# Side-chain changes in a minibinder against a DUF3168 domain-containing protein

The target is a DUF3168 domain-containing protein, or one domain of it, with this sequence: MYNFFIALQKFVNEQKIIPLYYEEASKKASFPYGVISDPIKTKLRYGELVYFDIFIWTTEPNTGIELEKKLQDLIKLLDGKIFSEERAVIYFEEQRPISDPEYTLIKKQMTFSIRLF

The starting design is a minibinder of 92 residues: GNLPFKLVRFPKRNEALIVIPKKEAKKLKKELEDILKKAKGYDPDNAILFIKIDGKDAYIQVALDKEAYKDFIKRIEKLAKENKGSKVEVVN

Predicted starting complex, target first:
């Protein structure tokens, strides 16, 4: 599973849609960026099903348009994407806005699932 | 000969599960590989075919790109009709 997240991070970063970090971003990270959360694993008879989130961090006011276009590109890139060496397929599940009056940052939560073979 | 198998489809995913007695698995795997080579949009670098033996059965697991999946499924359903006793199940 760790090898999958390394491959995922590399693949997305090569597409230059949005930088991804695992667990926490670098202190020098430029907004916007995404942070991959700790995954939740469920065992299947024929493999594993893993759910994880990407939390999107931004300092911009809620423009919606530029960030949302990037997030839609990310969904199109990842939904149904096969990582054959890792024997995994990733699927997009849902996207939610995160609103917290204690933070100045606009966050979105994107949930994905991984089928591990 | 006749190679009855069970095909399990997952309509919201580009995955299929094929179940057959393990003694017949090599023969069916060869048929499936021949079908994959003919499937429109098939990319061998962007596909998974993985076999797990569990007891007397082989579980052949397939994941494909959307276009290749659609064509592959049509071909496997045809193969199921040609092999009496085969079954097709859809799991949402």
């Amino acid at each position: 599973m760790y090898n999958f997240f390394i491959a995922l991070q590399k693949f997305v970063n090569e597409q230059k849609i949005i930088p991804l970090y695992y667990e926490e971003a670098s202190k020098k990270a430029s907004f916007p960026y995404g942070v991959i959360s700790d995954p939740i694993k469920t065992k299947l008879r024929y493999g594993e099903l893993v759910y994880f989130d990407i939390f999107i961090w931004t300092t911009e006011p809620n423009t919606g348009i530029e960030l949302e276009k990037k997030l839609q590109d990310l969904i199109k890139l990842l939904d149904g994407k096969i990582f054959s060496e890792e024997r995994a397929v990733i699927y997009f599940e849902e996207q939610r806005p995160i609103s917290d009056p204690e933070y100045t940052l606009i966050k979105k939560q994107m949930t994905f699932s991984i089928r591990l073979f | 000969g006749n190679l009855p198998f069970k095909l399990v489809r997952f309509p919201k995913r580009n995955e299929a599960l094929i179940v057959i007695p393990k003694k017949e698995a090599k023969k069916l795997k060869k048929e499936l590989e021949d079908i994959l080579k003919k499937a429109k949009g098939y990319d061998p670098d962007n596909a998974i075919l993985f076999i797990k033996i569990d007891g007397k059965d082989a579980y052949i697991q397939v994941a494909l790109d959307k276009e290749a999946y659609k064509d592959f499924i049509k071909r496997i359903e045809k193969l199921a009709k040609e092999n009496k006793g085969s079954k097709v199940e859809v799991v949402n």

The site on the target combines a loop carrying R45 and Y46, the stretch from D79 to Y91, and the end of the chain at R115 and F117. It mixes aromatic and aliphatic surface with the positive charges of R45, R87 and R115. The binder meets it mainly with three strands and their adjoining loops. All structures and binding effects described here are computed, not measured, and may be mistaken.

Mutant 1. D57E, in the binder's fourth strand, is predicted to be tolerated. Neither the aspartate nor the longer glutamate holds a steady contact with the target. Nearby, binder D54 loses its salt bridge to target R45 at no apparent cost, which suggests that this pairing contributes little here. The starting design remains the best design so far.

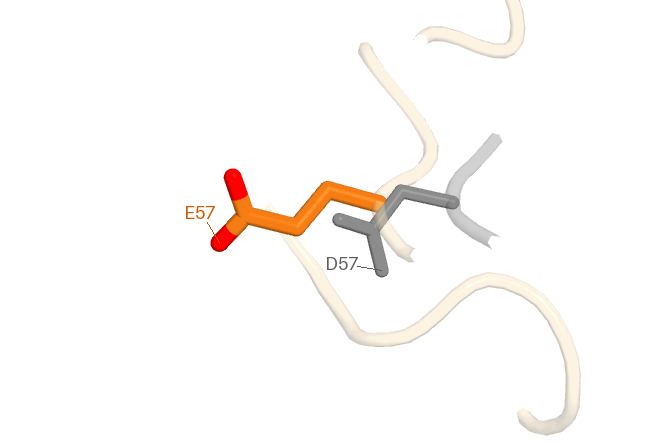
D57E, with no target residue near enough to be drawn; in the close-ups the old side chain is gray, the new one orange and target residues blue. Each close-up shows one of several predicted models, with close polar atoms joined by dashes; some don't hold up in repeat predictions, and the text doesn't count them.

Mutant 2. The loop change D45R is predicted to be neutral. Binder D45 hydrogen-bonds to target S84 through its backbone, and arginine keeps that bond. A main-chain contact need not depend on the side chain, which probably explains why even a reversal of charge has so little effect. The change is not kept.

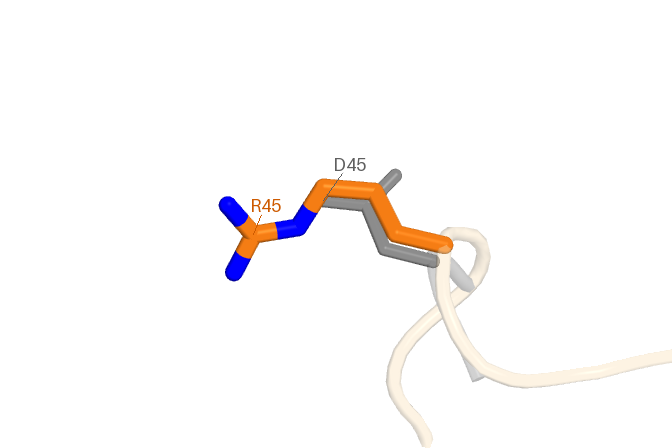
D45R, with no target residue close enough to appear.

Mutant 3. Q61E, in the fourth strand, is predicted to be damaging. Binder Q61 lies against target Y46 and F117 and hydrogen-bonds to R115, whereas the mutant cannot be placed on the target with confidence. Glutamate might seem a natural partner for R115, but it cannot donate a hydrogen bond as the amide can, and its charge may be costly to shield from water between aromatic rings. Q61 stays.

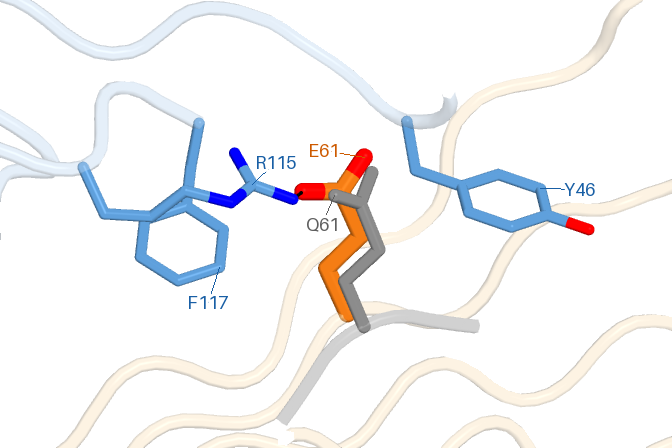
Q61E with target Y46, R115 and F117.

Mutant 4. K52D, in the third strand, is predicted to be tolerated. Binder K52 hydrogen-bonds to the backbone of target R45, while the short aspartate makes no lasting contact. The salt bridge from binder D54 and the hydrogen bond from binder Y59, both to R45, also disappear. The polar network around this arginine therefore seems dispensable in the starting design, which remains the reference.

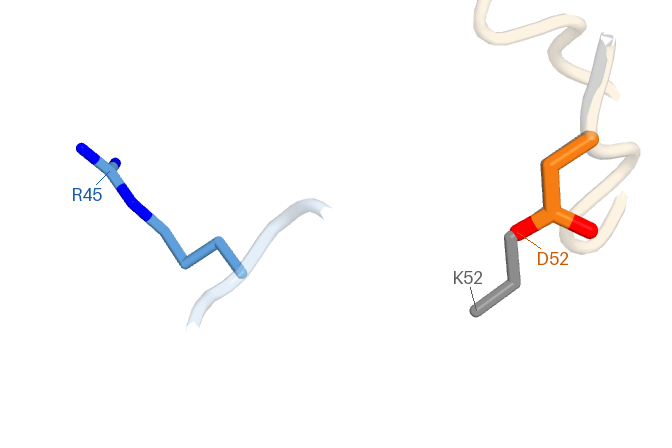
K52D with target R45.

Mutant 5. For the loop change R13L, the prediction is severely damaging. Binder R13 rests on target Y91, despite sitting close to the like charge of R115. Leucine would remove that repulsion, yet the mutant has no reliable bound position. One inference is that the long chain and flat guanidinium group of arginine suit the tyrosine ring in a way that a short, branched side chain does not. R13 is retained.

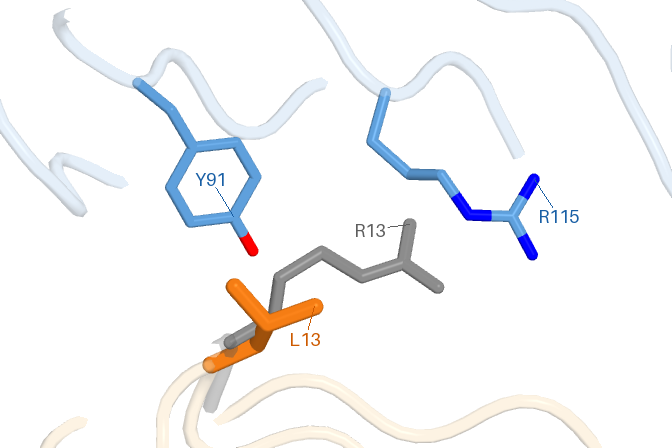
R13L with target Y91 and R115.

Mutant 6. A63R, in the fourth strand, is predicted to be highly damaging. The methyl group of binder A63 sits against target F117, and with arginine in its place no dependable complex emerges. The likely cause is crowding, since a long, charged side chain must fit where alanine already reaches the target. Repulsion from target R115 may add to the cost, and the change is dropped.

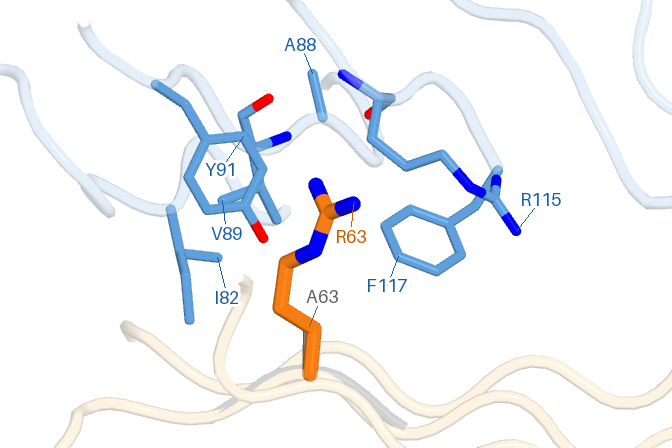
A63R, laid onto the earlier design's pose, with target I82, A88, V89, Y91, R115 and F117.

Mutant 7. R13M is predicted to be damaging. Methionine is unbranched and flexible, so it could in principle follow the path of binder R13 over target Y91, but the mutant's placement is again uncertain. The penalty is smaller than with leucine. Together the two mutants suggest that a longer chain helps somewhat, but that hydrophobic contact alone does not replace the arginine head group. The starting design still stands.

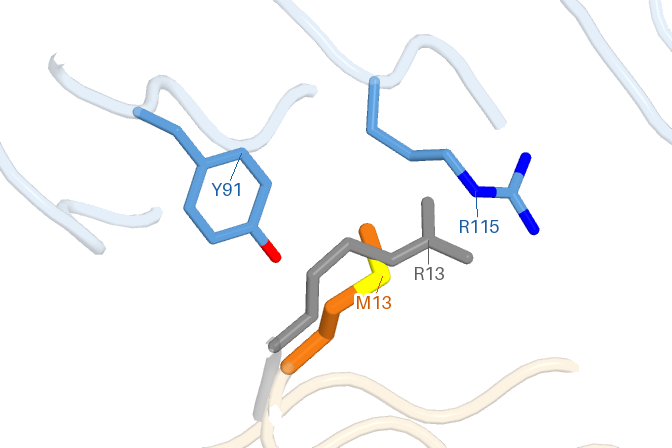
R13M with target Y91 and R115.

Mutant 8. Y59G, in the fourth strand, is predicted to be strongly advantageous. Binder Y59 hydrogen-bonds to target R45 and packs against Y46, while glycine only grazes Y46. With the ring gone, binder D54 settles against both R45 and Y46, and binder R13 gains a hydrogen bond to target S113. The bond from binder K52 to the R45 backbone is lost.

A plausible reading is that the bulky tyrosine keeps the target loop from seating closely, so that its own contacts are worth less than the room it occupies. This mutant becomes the best design so far.

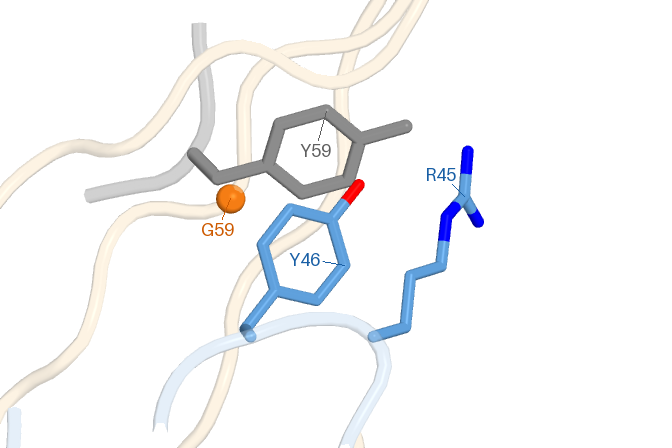
Y59G with target R45 and Y46.

Mutant 9. On the Y59G background, the loop change N14H is predicted to be damaging. Binder N14 lightly touches target G80 and Y91, and histidine keeps only the slight contact with Y91. The ring may fit less well beside G80 than the smaller amide, but such marginal contacts do not fully explain the result. N14 is kept.

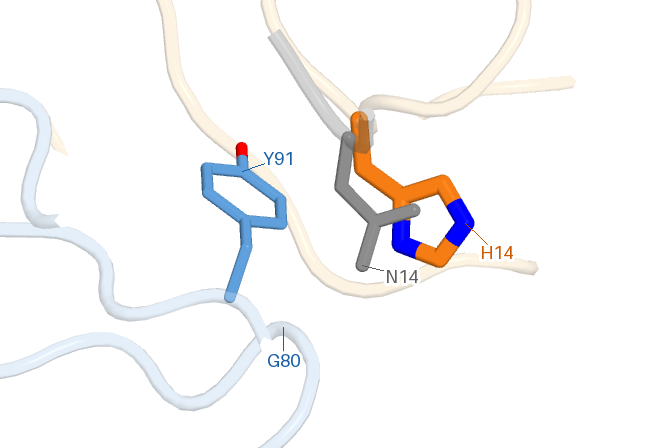
N14H with target G80 and Y91.

Mutant 10. L64M, in the loop after the fourth strand, is predicted to be advantageous. Leucine and methionine both only brush target I82, so direct contact does not account for the gain. The visible difference is at binder K66, in the following helix, which now hydrogen-bonds to the backbone of target D79. The more flexible methionine may let this edge of the binder settle closer. The best design so far now carries Y59G and L64M.

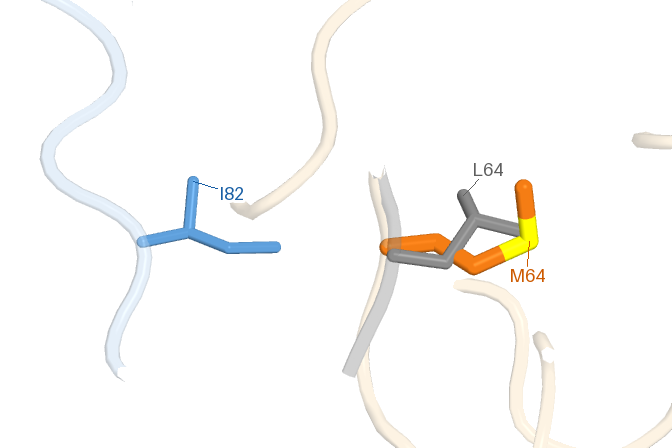
L64M with target I82.

Mutant 11. E15K, in the second strand, is predicted to be severely damaging. Binder E15 hydrogen-bonds to target Y91, forms a salt bridge with R115, and packs against both of these and F117. With lysine, no bound arrangement can be trusted. The change removes a hydrogen-bond acceptor and puts a positive charge near target R115 and binder R13, which probably makes this patch repulsive. It is not carried forward.

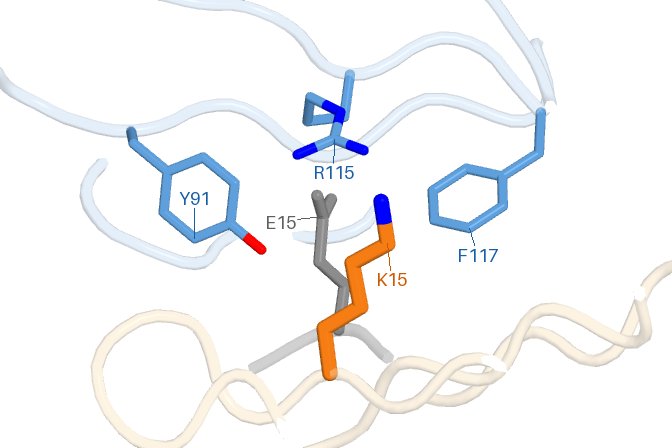
E15K with target Y91, R115 and F117.

Mutant 12. The prediction for K52H is damaging. In the best design so far, binder K52 lies against target Y46, and histidine does the same. Binder V19 gains contact with Y46 and binder Q61 hydrogen-bonds to its backbone, but binder E15 no longer packs on target F117. The binder may be shifting toward the Y46 loop at the expense of the F117 side, although the contacts alone do not settle the cause. K52 stays.

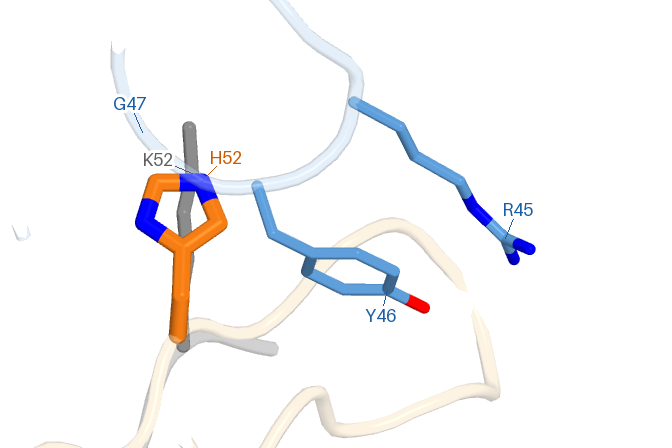
K52H with target R45, Y46 and G47.

Mutant 13. E15S is predicted to be highly damaging. Serine only skims target Y91, giving up the hydrogen bond, salt bridge and packing of binder E15. The losses spread: binder N14 loses a hydrogen bond to the backbone of target G80, and binder K66 loses its hydrogen bond and salt bridge to D79. A new backbone bond from binder R13 to Y91 does not compensate. Since serine brings no positive charge, position 15 appears to need more than freedom from repulsion. The change is discarded.

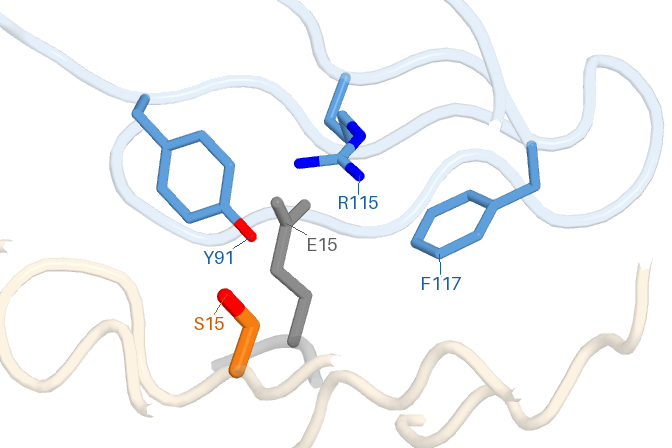
E15S with target Y91, R115 and F117.

Mutant 14. F50E, in the third strand, is predicted to be tolerated. Binder F50 packs against target R87 and F117, and glutamate replaces this packing with a salt bridge to R87. The two interactions seem to be of similar worth, as might be expected beside an arginine, which can accept either an aromatic ring or a carboxylate. With no clear gain, F50 is retained.

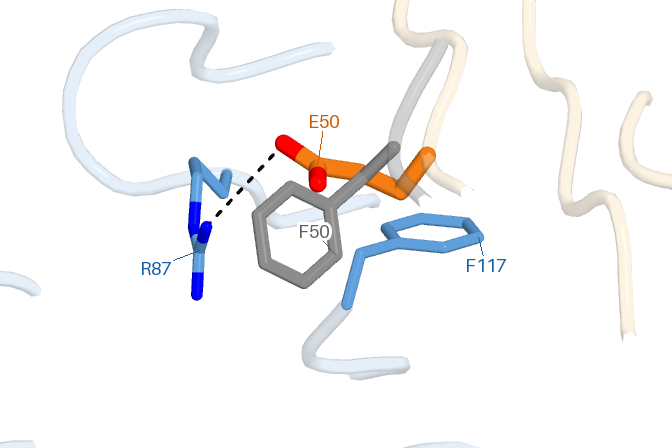
F50E with target R87 and F117.

Mutant 15. A63G is predicted to be neutral. Removing the methyl group of binder A63 reduces its packing on target F117 to faint contact with F117 and I82. Set beside A63R, this suggests that the position needs to be small more than it needs to make contact. The best design so far keeps its alanine.

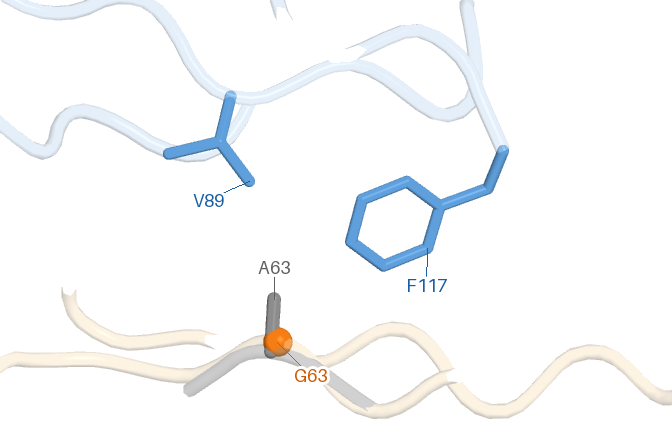
A63G with target V89 and F117.

Mutant 16. E15D is predicted to be advantageous. Aspartate keeps the side-chain hydrogen bond to target Y91 and the packing on Y91 and F117, and adds a backbone hydrogen bond to Y91. It gives up the salt bridge and packing with R115. Around it, binder N14 gains a backbone bond to Y91, binder I48 packs on target S84, and binder R13 moves against R115 while losing its links to target E93 and S113.

The shorter side chain appears to draw the binder's backbone closer to Y91. As lysine and serine are both damaging here, the useful feature is probably a carboxylate that bonds to Y91, and the direct salt bridge to R115 seems optional. The change is kept.

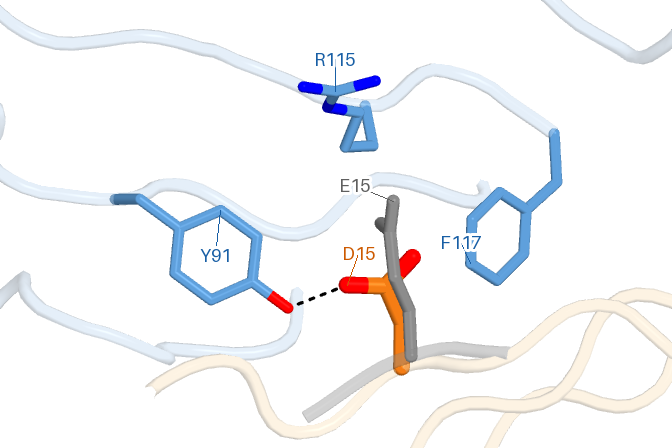
E15D with target Y91, R115 and F117.

The best design overall carries E15D, Y59G and L64M. It is predicted to bind far better than the starting design, and its interface is modelled with confidence. Its sequence is: GNLPFKLVRFPKRNDALIVIPKKEAKKLKKELEDILKKAKGYDPDNAILFIKIDGKDAGIQVAMDKEAYKDFIKRIEKLAKENKGSKVEVVN

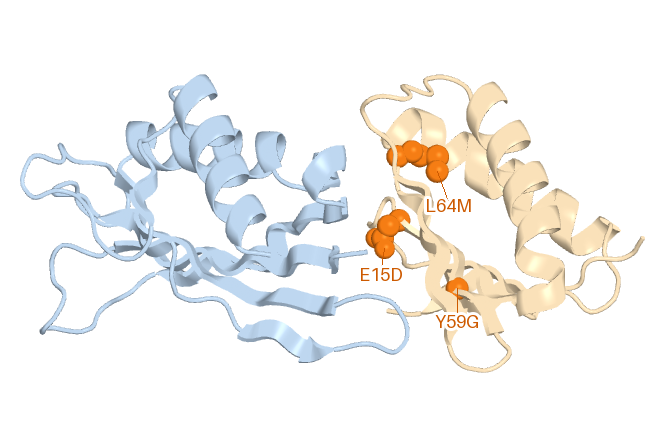
The final complex, with the target in pale blue, the binder in pale orange and the side chains that differ from the start as orange spheres.

The predictions favor a binder that fits closely around target Y91 and F117. At Y91, they favor arginine at binder position 13, asparagine over histidine at 14, and an acid at 15, with aspartate ahead of glutamate. Around F117, they favor neutral glutamine at 61 and alanine or glycine at 63. Binder I48 also packs there and against I82, S84, R87 and A88, although its role is untested. Position 50 can meet R87 with either phenylalanine or glutamate.

At the target's R45 and Y46 loop, the predictions favor leaving room: glycine at binder position 59 lets D54 lie against the loop, with L17 and Q61 also on Y46. Methionine is preferred to leucine at 64, and binder K66 pairs with target D79 in the final model. The changes tried at binder positions 45 and 57 make little difference. The predictions argue against leucine or methionine at 13, lysine or serine at 15, histidine at 52, a large ring at 59, an acid at 61 and a bulky positive side chain at 63. Although the site is rich in arginine, close fit appears to matter more than added negative charge.